The target is a chorismate mutase from Streptomycetaceae, an enzyme that converts chorismate to prephenate.

Target sequence: MTTTTTVTTTATTPTTAATTTAAADRGARPDPGVDAAGPEERIAGDRDRIDDLDRRIIELIRERVEVSARIQRTRIEAGGRRVNLSREMEVLTHYRERLGRPGTSLAMTLLELCRGRV

Starting binder, 70 residues: PPRLTPPQKIRRFERNVRDLLEEAREAFPVLLRIAREAFGDDPRGFARAMRFHLDAFEMALEDIIALALR

Predicted complex (target, then binder):
Amino acid sequence: MTTTTTVTTTATTPTTAATTTAAADRGARPDPGVDAAGPEERIAGDRDRIDDLDRRIIELIRERVEVSARIQRTRIEAGGRRVNLSREMEVLTHYRERLGRPGTSLAMTLLELCRGRV
Amino acid sequence: PPRLTPPQKIRRFERNVRDLLEEAREAFPVLLRIAREAFGDDPRGFARAMRFHLDAFEMALEDIIALALR
Repeated sequence: MTTTTTVTTTATTPTTAATTTAAADRGARPDPGVDAAGPEERIAGDRDRIDDLDRRIIELIRERVEVSARIQRTRIEAGGRRVNLSREMEVLTHYRERLGRPGTSLAMTLLELCRGRV
Repeated sequence: PPRLTPPQKIRRFERNVRDLLEEAREAFPVLLRIAREAFGDDPRGFARAMRFHLDAFEMALEDIIALALR
């Protein structure tokens, strides 16, 4: 049938088909229901935010250690004690109220860092 | 400050110990309640929390003793 010959010729005629082949290489077509930023890209962005938060948190902890060390030195010079149990109770209560049970554990670690015993 | 006499040093020591004991009497019931809330199902965590509070008391006592020796 001439259709077979036409199909072969038609295949060469769609130079537009070569364009179609180039269009097939345009895998950047919009996908309905999928944002341009994939899950991996969103996670990477959020990880960068976490890294910044962690840096700021560490800076605040270092400042707390320094302030606590100054308080301890002042107390010792005045004949007092490095550690005040009532104050530690207040800090633990504050963290527990704001952060719940994990907050108690966090506050204990912070107070250990700030005591300067080691 | 002027140097204290031995009787004055003893009275200072007694006052400092009394103050620490009063502070502990007020704080420890709250600290125990917080530890039970946080670690009531975790015997190792509770023991660690109690050690943490006992270490604070020990540090306070060490400072009272150090002052008594000055």

The site includes a target loop carrying R81 and R82, and helices where hydrophobic L85, M89, L92 and M108 lie among charged R96, R101, E112 and R115. Two binder helices face it. All structures and effects here are computed, so a prediction rather than an assay decides each result. Every mutant is compared with the parent sequence, the best binder so far. Mutations are always in the binder.

Are I34→N and M59→D predicted to strengthen binding to the target?

Result: No, predicted binding gets weaker. In the parent, I34 on helix 1 rests against target T93, R96 and T104, and M59 on helix 2 against target V83, R115 and R117. The mutant cannot be placed reliably, perhaps because short polar side chains replace that packing poorly.

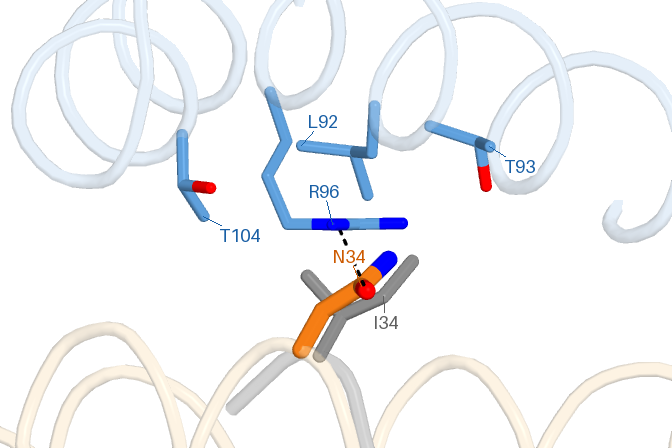
I34→N, with the old side chain gray, the new one orange, and target L92, T93, R96 and T104 blue. Only one of the repeated predictions is pictured each time, with dashes for its possible hydrogen bonds; the text goes by what most predictions agree on, which may be fewer bonds.

What would you expect A38→D to do to the strength of binding, if anything?

Result: Probably strengthen it, by the prediction. Like alanine, this helix 1 aspartate hydrogen-bonds through its backbone to target R101. Its carboxylate adds a salt bridge to target R96 and a hydrogen bond to target T104, which plausibly outweigh some packing lost by binder I34 and E37. D38 joins the parent sequence.

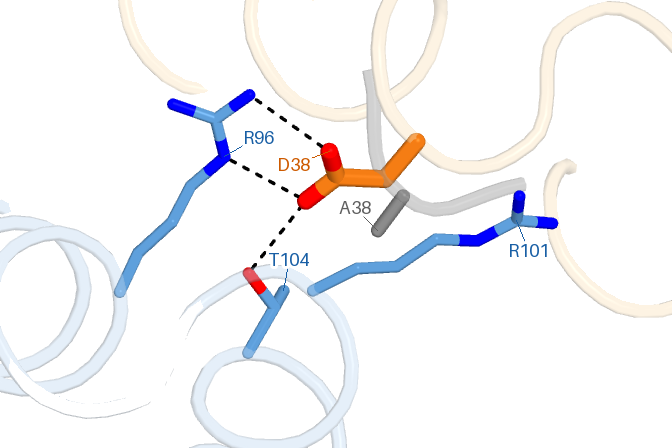
A38→D beside target R96, R101 and T104.

Can you say whether E23→H with R70→K raises predicted binding?

Result: It doesn't; predicted binding falls. Binder E23 forms a salt bridge with target R81 and hydrogen-bonds to target N84 and the L85 backbone, while R70, in a binder loop, only grazes target I76. Losing the carboxylate is the likelier cause, though the mutant's placement is uncertain.

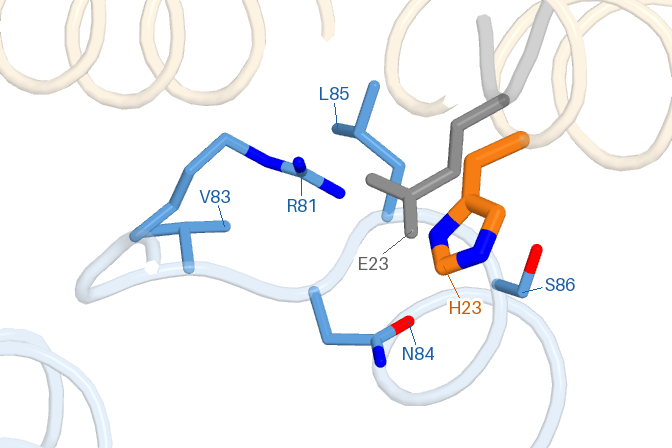
E23→H near target R81, N84 and L85.

Are D38→Y and F52→R expected to make this a weaker binder?

Result: Yes, far weaker in the prediction, with no dependable bound arrangement. Tyrosine removes the charge paired with target R96. On helix 2, F52 lies against target M108, L111, E112 and R115, and arginine may suit that partly hydrophobic patch badly. Either mutation could be responsible.

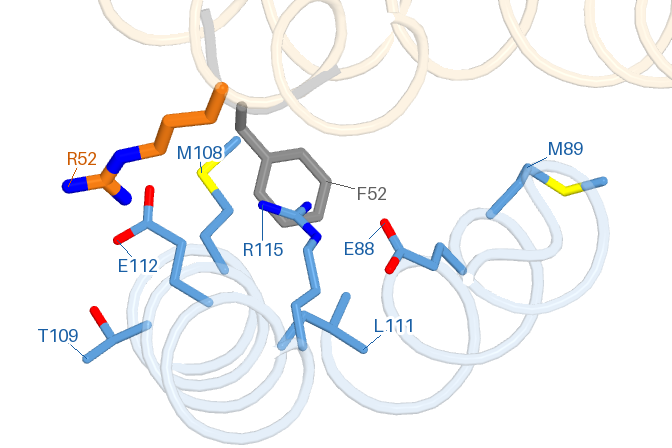
F52→R among target M108, L111, E112 and R115.

Does N16→D strengthen the modelled binding?

Result: No, modelled binding stays about the same. Neither side chain at this helix 1 position keeps hold of the target, so the new charge presumably lacks a partner. A backbone hydrogen bond from binder M59 to target R82 disappears at little apparent cost. The parent keeps N16.

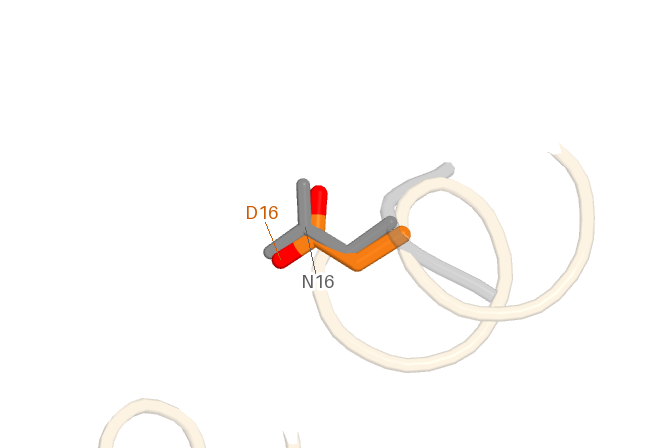
N16→D, with no target residue near enough to draw.

How would you expect D38→L to affect binding, if at all?

Result: It is predicted to weaken it. Leucine is close to aspartate in size but cannot form its salt bridge to target R96 or its hydrogen bond to target T104. No trustworthy complex emerges, but this lone mutation suggests that the position needs polar chemistry more than bulk.

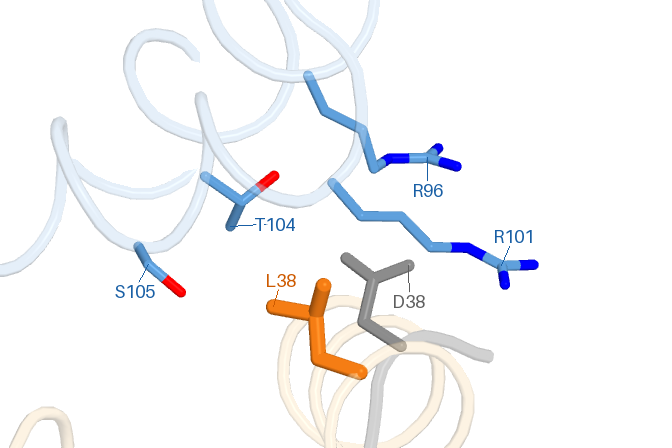
D38→L beside target R96, R101, T104 and S105.

Would you say that L31→E, I34→L and F52→H together raise binding?

Result: They don't; computed binding drops sharply. Glutamate puts a charge where L31 meets target M89, leucine reshapes the side chain beside target R96, and histidine offers target M108 and L111 a smaller, more polar ring. Lost hydrophobic contact is a reasonable guess, although the mutant has no settled position to inspect.

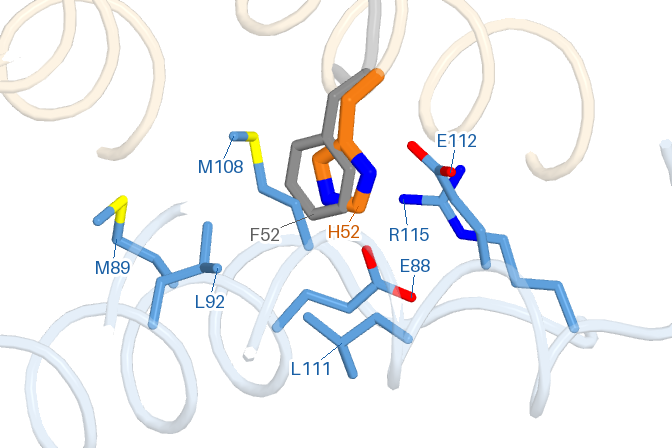
F52→H among target M108, L111, E112 and R115.

Do A27→N and L31→F make this a weaker binder in the prediction?

Result: No, a stronger one is predicted. On helix 1, A27 touches target L85, whereas asparagine hydrogen-bonds to target S86 and reaches target M89. F31 keeps leucine's contact with that methionine, and aromatic rings often pair well with sulfur. Either change may help, and both are carried forward.

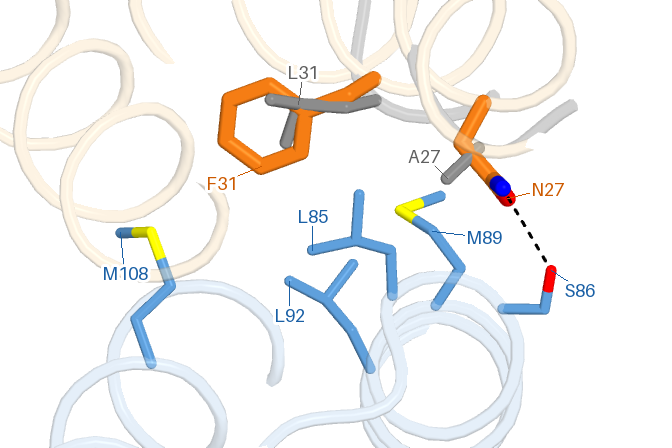
A27→N and L31→F with target L85, S86, M89, L92 and M108.

What do you expect R3→P, R25→E and H53→F to do to binding?

Result: Probably strengthen it, and the predicted gain is large. None of the old residues contacts the target consistently, nor do P3 in a loop and E25 on helix 1. F53 on helix 2 just brushes target L85. The contacts do not explain the gain, which might arise within the binder's own fold. All three enter the parent sequence.

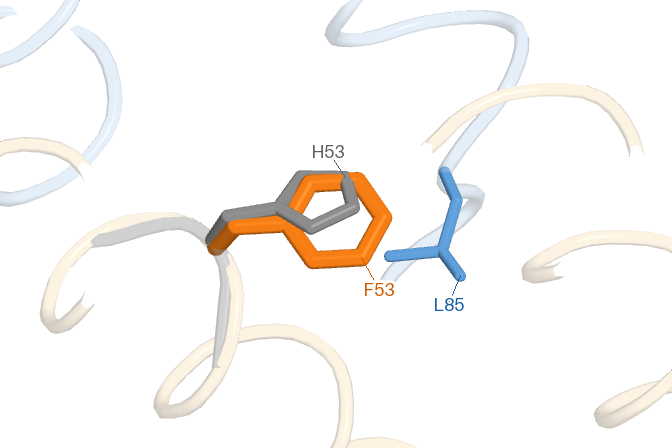
H53→F near target L85.

Do A24→Y, F53→Y and M59→Y strengthen predicted binding?

Result: No, predicted binding gets weaker. Y24 and Y53 press against target L85, which their predecessors only skim, and Y59 adds target R117 to methionine's contacts with target V83 and R115. However, binder F31 loses target L92 and M108. The bulkier residues may shift the binder off that hydrophobic surface.

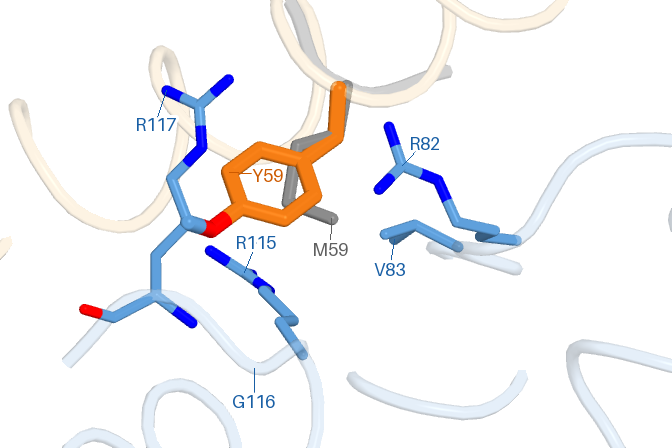
M59→Y beside target R82, V83, R115 and R117.

Can you say whether E26→S, F31→V and D38→E raise binding?

Result: They don't; they lower predicted binding greatly. Position 26 has no lasting target contact either way. Valine retains target M89 but lacks phenylalanine's reach to target L92 and M108. Glutamate preserves the salt bridge with target R96 but gives up the hydrogen bond to target T104. Side-chain size may matter at both positions, though their effects cannot be separated.

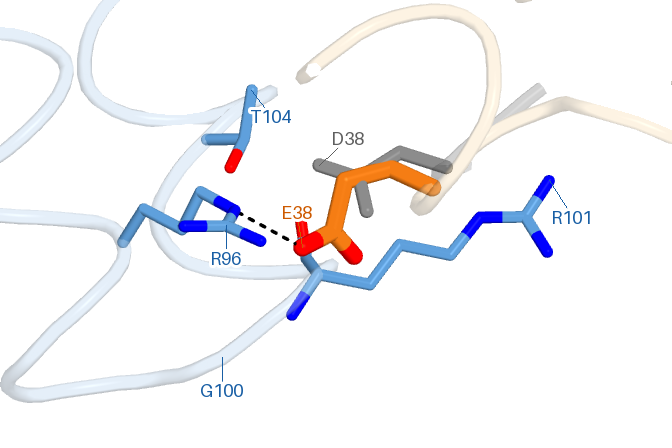
D38→E beside target R96, G100, R101 and T104.

Are L20→I and F39→L predicted to make this a weaker binder?

Result: Yes, weaker binding is predicted. Position 20 touches target R81 with either side chain. Farther along helix 1, F39 sits against target T104 and M108, while leucine makes only glancing contact with target S105 and M108. Losing the ring seems the likelier cause, and packing also recedes elsewhere, including between binder F52 and target L92.

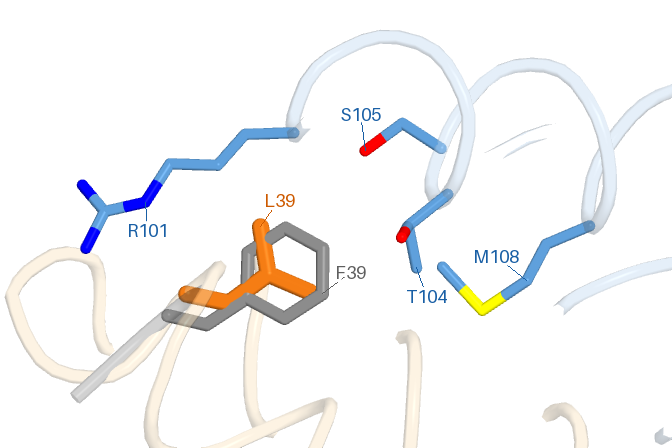
F39→L near target T104, S105 and M108.

Do A56→I and A60→E strengthen the computed binding?

Result: No, computed binding weakens. Both helix 2 residues gain contacts over alanine: I56 settles against target L85 and E88, and E60 pairs with target R81 and hydrogen-bonds to the target L85 backbone. Yet binder E23 loses its salbridge partner, target R81, and binder V30 and F31 lose target M89 and L92, respectively. The new interactions may displace better ones.

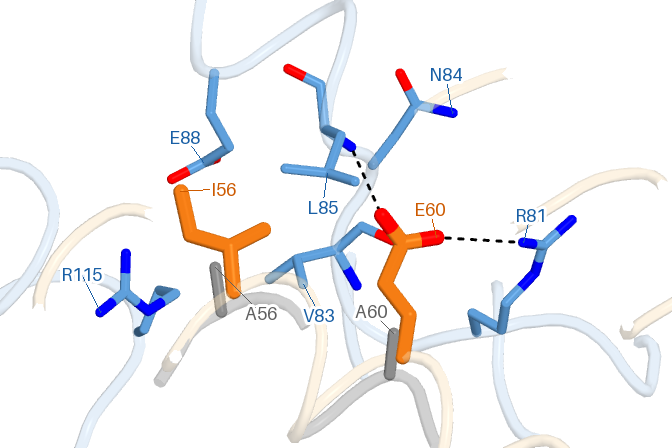
A60→E and A56→I with target R81, V83, N84, L85 and E88.

What, if anything, would you expect E14→L and L20→F to do to binding?

Result: The prediction is that they strengthen it. Position 14 on helix 1 stays out of regular contact. F20 keeps leucine's contact with target R81 and extends to target L85, against which binder N27 and F53 now also pack. A ring suits both arginine's flat face and leucine's hydrocarbon, so F20 may be responsible, though L14 could contribute. Both are kept.

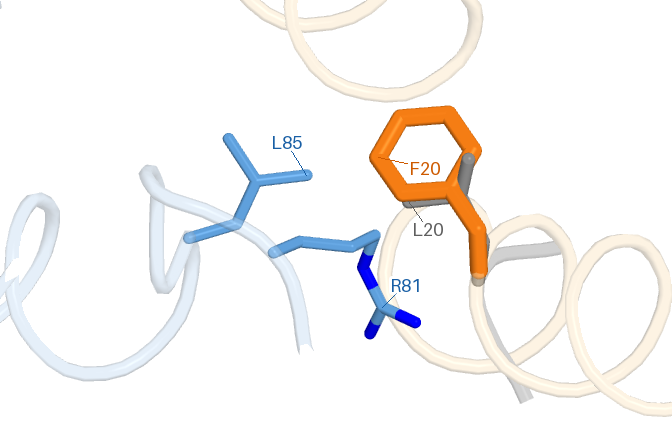
L20→F beside target R81 and L85.

Would you say that I34→A raises binding?

Result: It doesn't; it lowers modelled binding. Isoleucine spans target L92 and R96, whereas alanine holds neither. Binder V30 also loses target M89, and binder F31 loses target M108, suggesting that a larger hydrophobic residue here supports its neighbours' packing too.

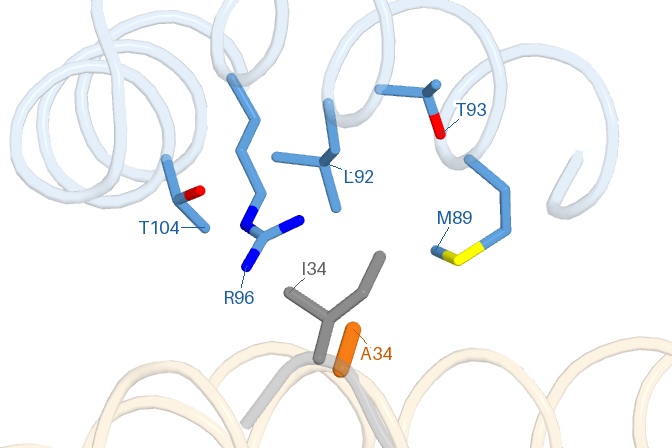
I34→A near target M89, L92 and R96.

Are D38→W and R48→I expected to make this a weaker binder?

Result: Yes, predicted binding is much weaker. Tryptophan touches target R96 and T104 without aspartate's salt bridge or side-chain hydrogen bond. On helix 2, R48 lies along target M108, hydrogen-bonds to target T109 and pairs with target E112, while isoleucine scarcely reaches that methionine. Both sets of polar losses probably contribute.

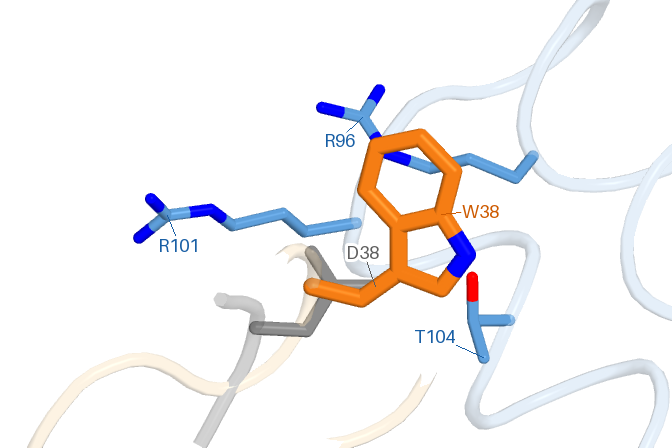
D38→W beside target R96, R101 and T104.

The best design carries R3→P, E14→L, L20→F, R25→E, A27→N, L31→F, A38→D and H53→F. It is predicted to bind far better than the starting binder, and its interface is modelled with confidence.

Final sequence: PPPLTPPQKIRRFLRNVRDFLEEAEENFPVFLRIAREDFGDDPRGFARAMRFFLDAFEMALEDIIALALR

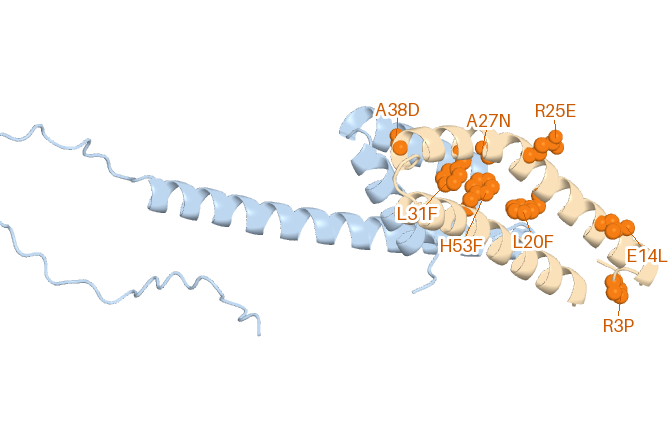
The whole final complex, with the target pale blue, the binder pale orange and side chains that differ from the start as orange spheres.

Against this target, the predictions favor hydrophobic packing bordered by matched charges. Binder F20 and F53 cover target L85, binder V30, F31 and I34 cover target M89 and L92, and binder F31, F39 and F52 meet target M108. Acidic residues face the arginines: binder E23 pairs with target R81, E37 and D38 with target R96, and E62 and D63 with target R82. Binder N27 supplies a hydrogen bond to target S86, and binder R48 a positive charge for target E112.

The clearest preferences are aspartate at binder position 38 and a sizeable hydrophobic residue such as isoleucine at 34. The rest come from combined mutations or contacts alone, and the predicted benefit of P3, E25 and F53 together remains unexplained. The predictions argue against shrinking the aromatic residues, making the hydrophobic positions polar, removing paired charges, or adding bulk that gains contacts at the expense of existing ones.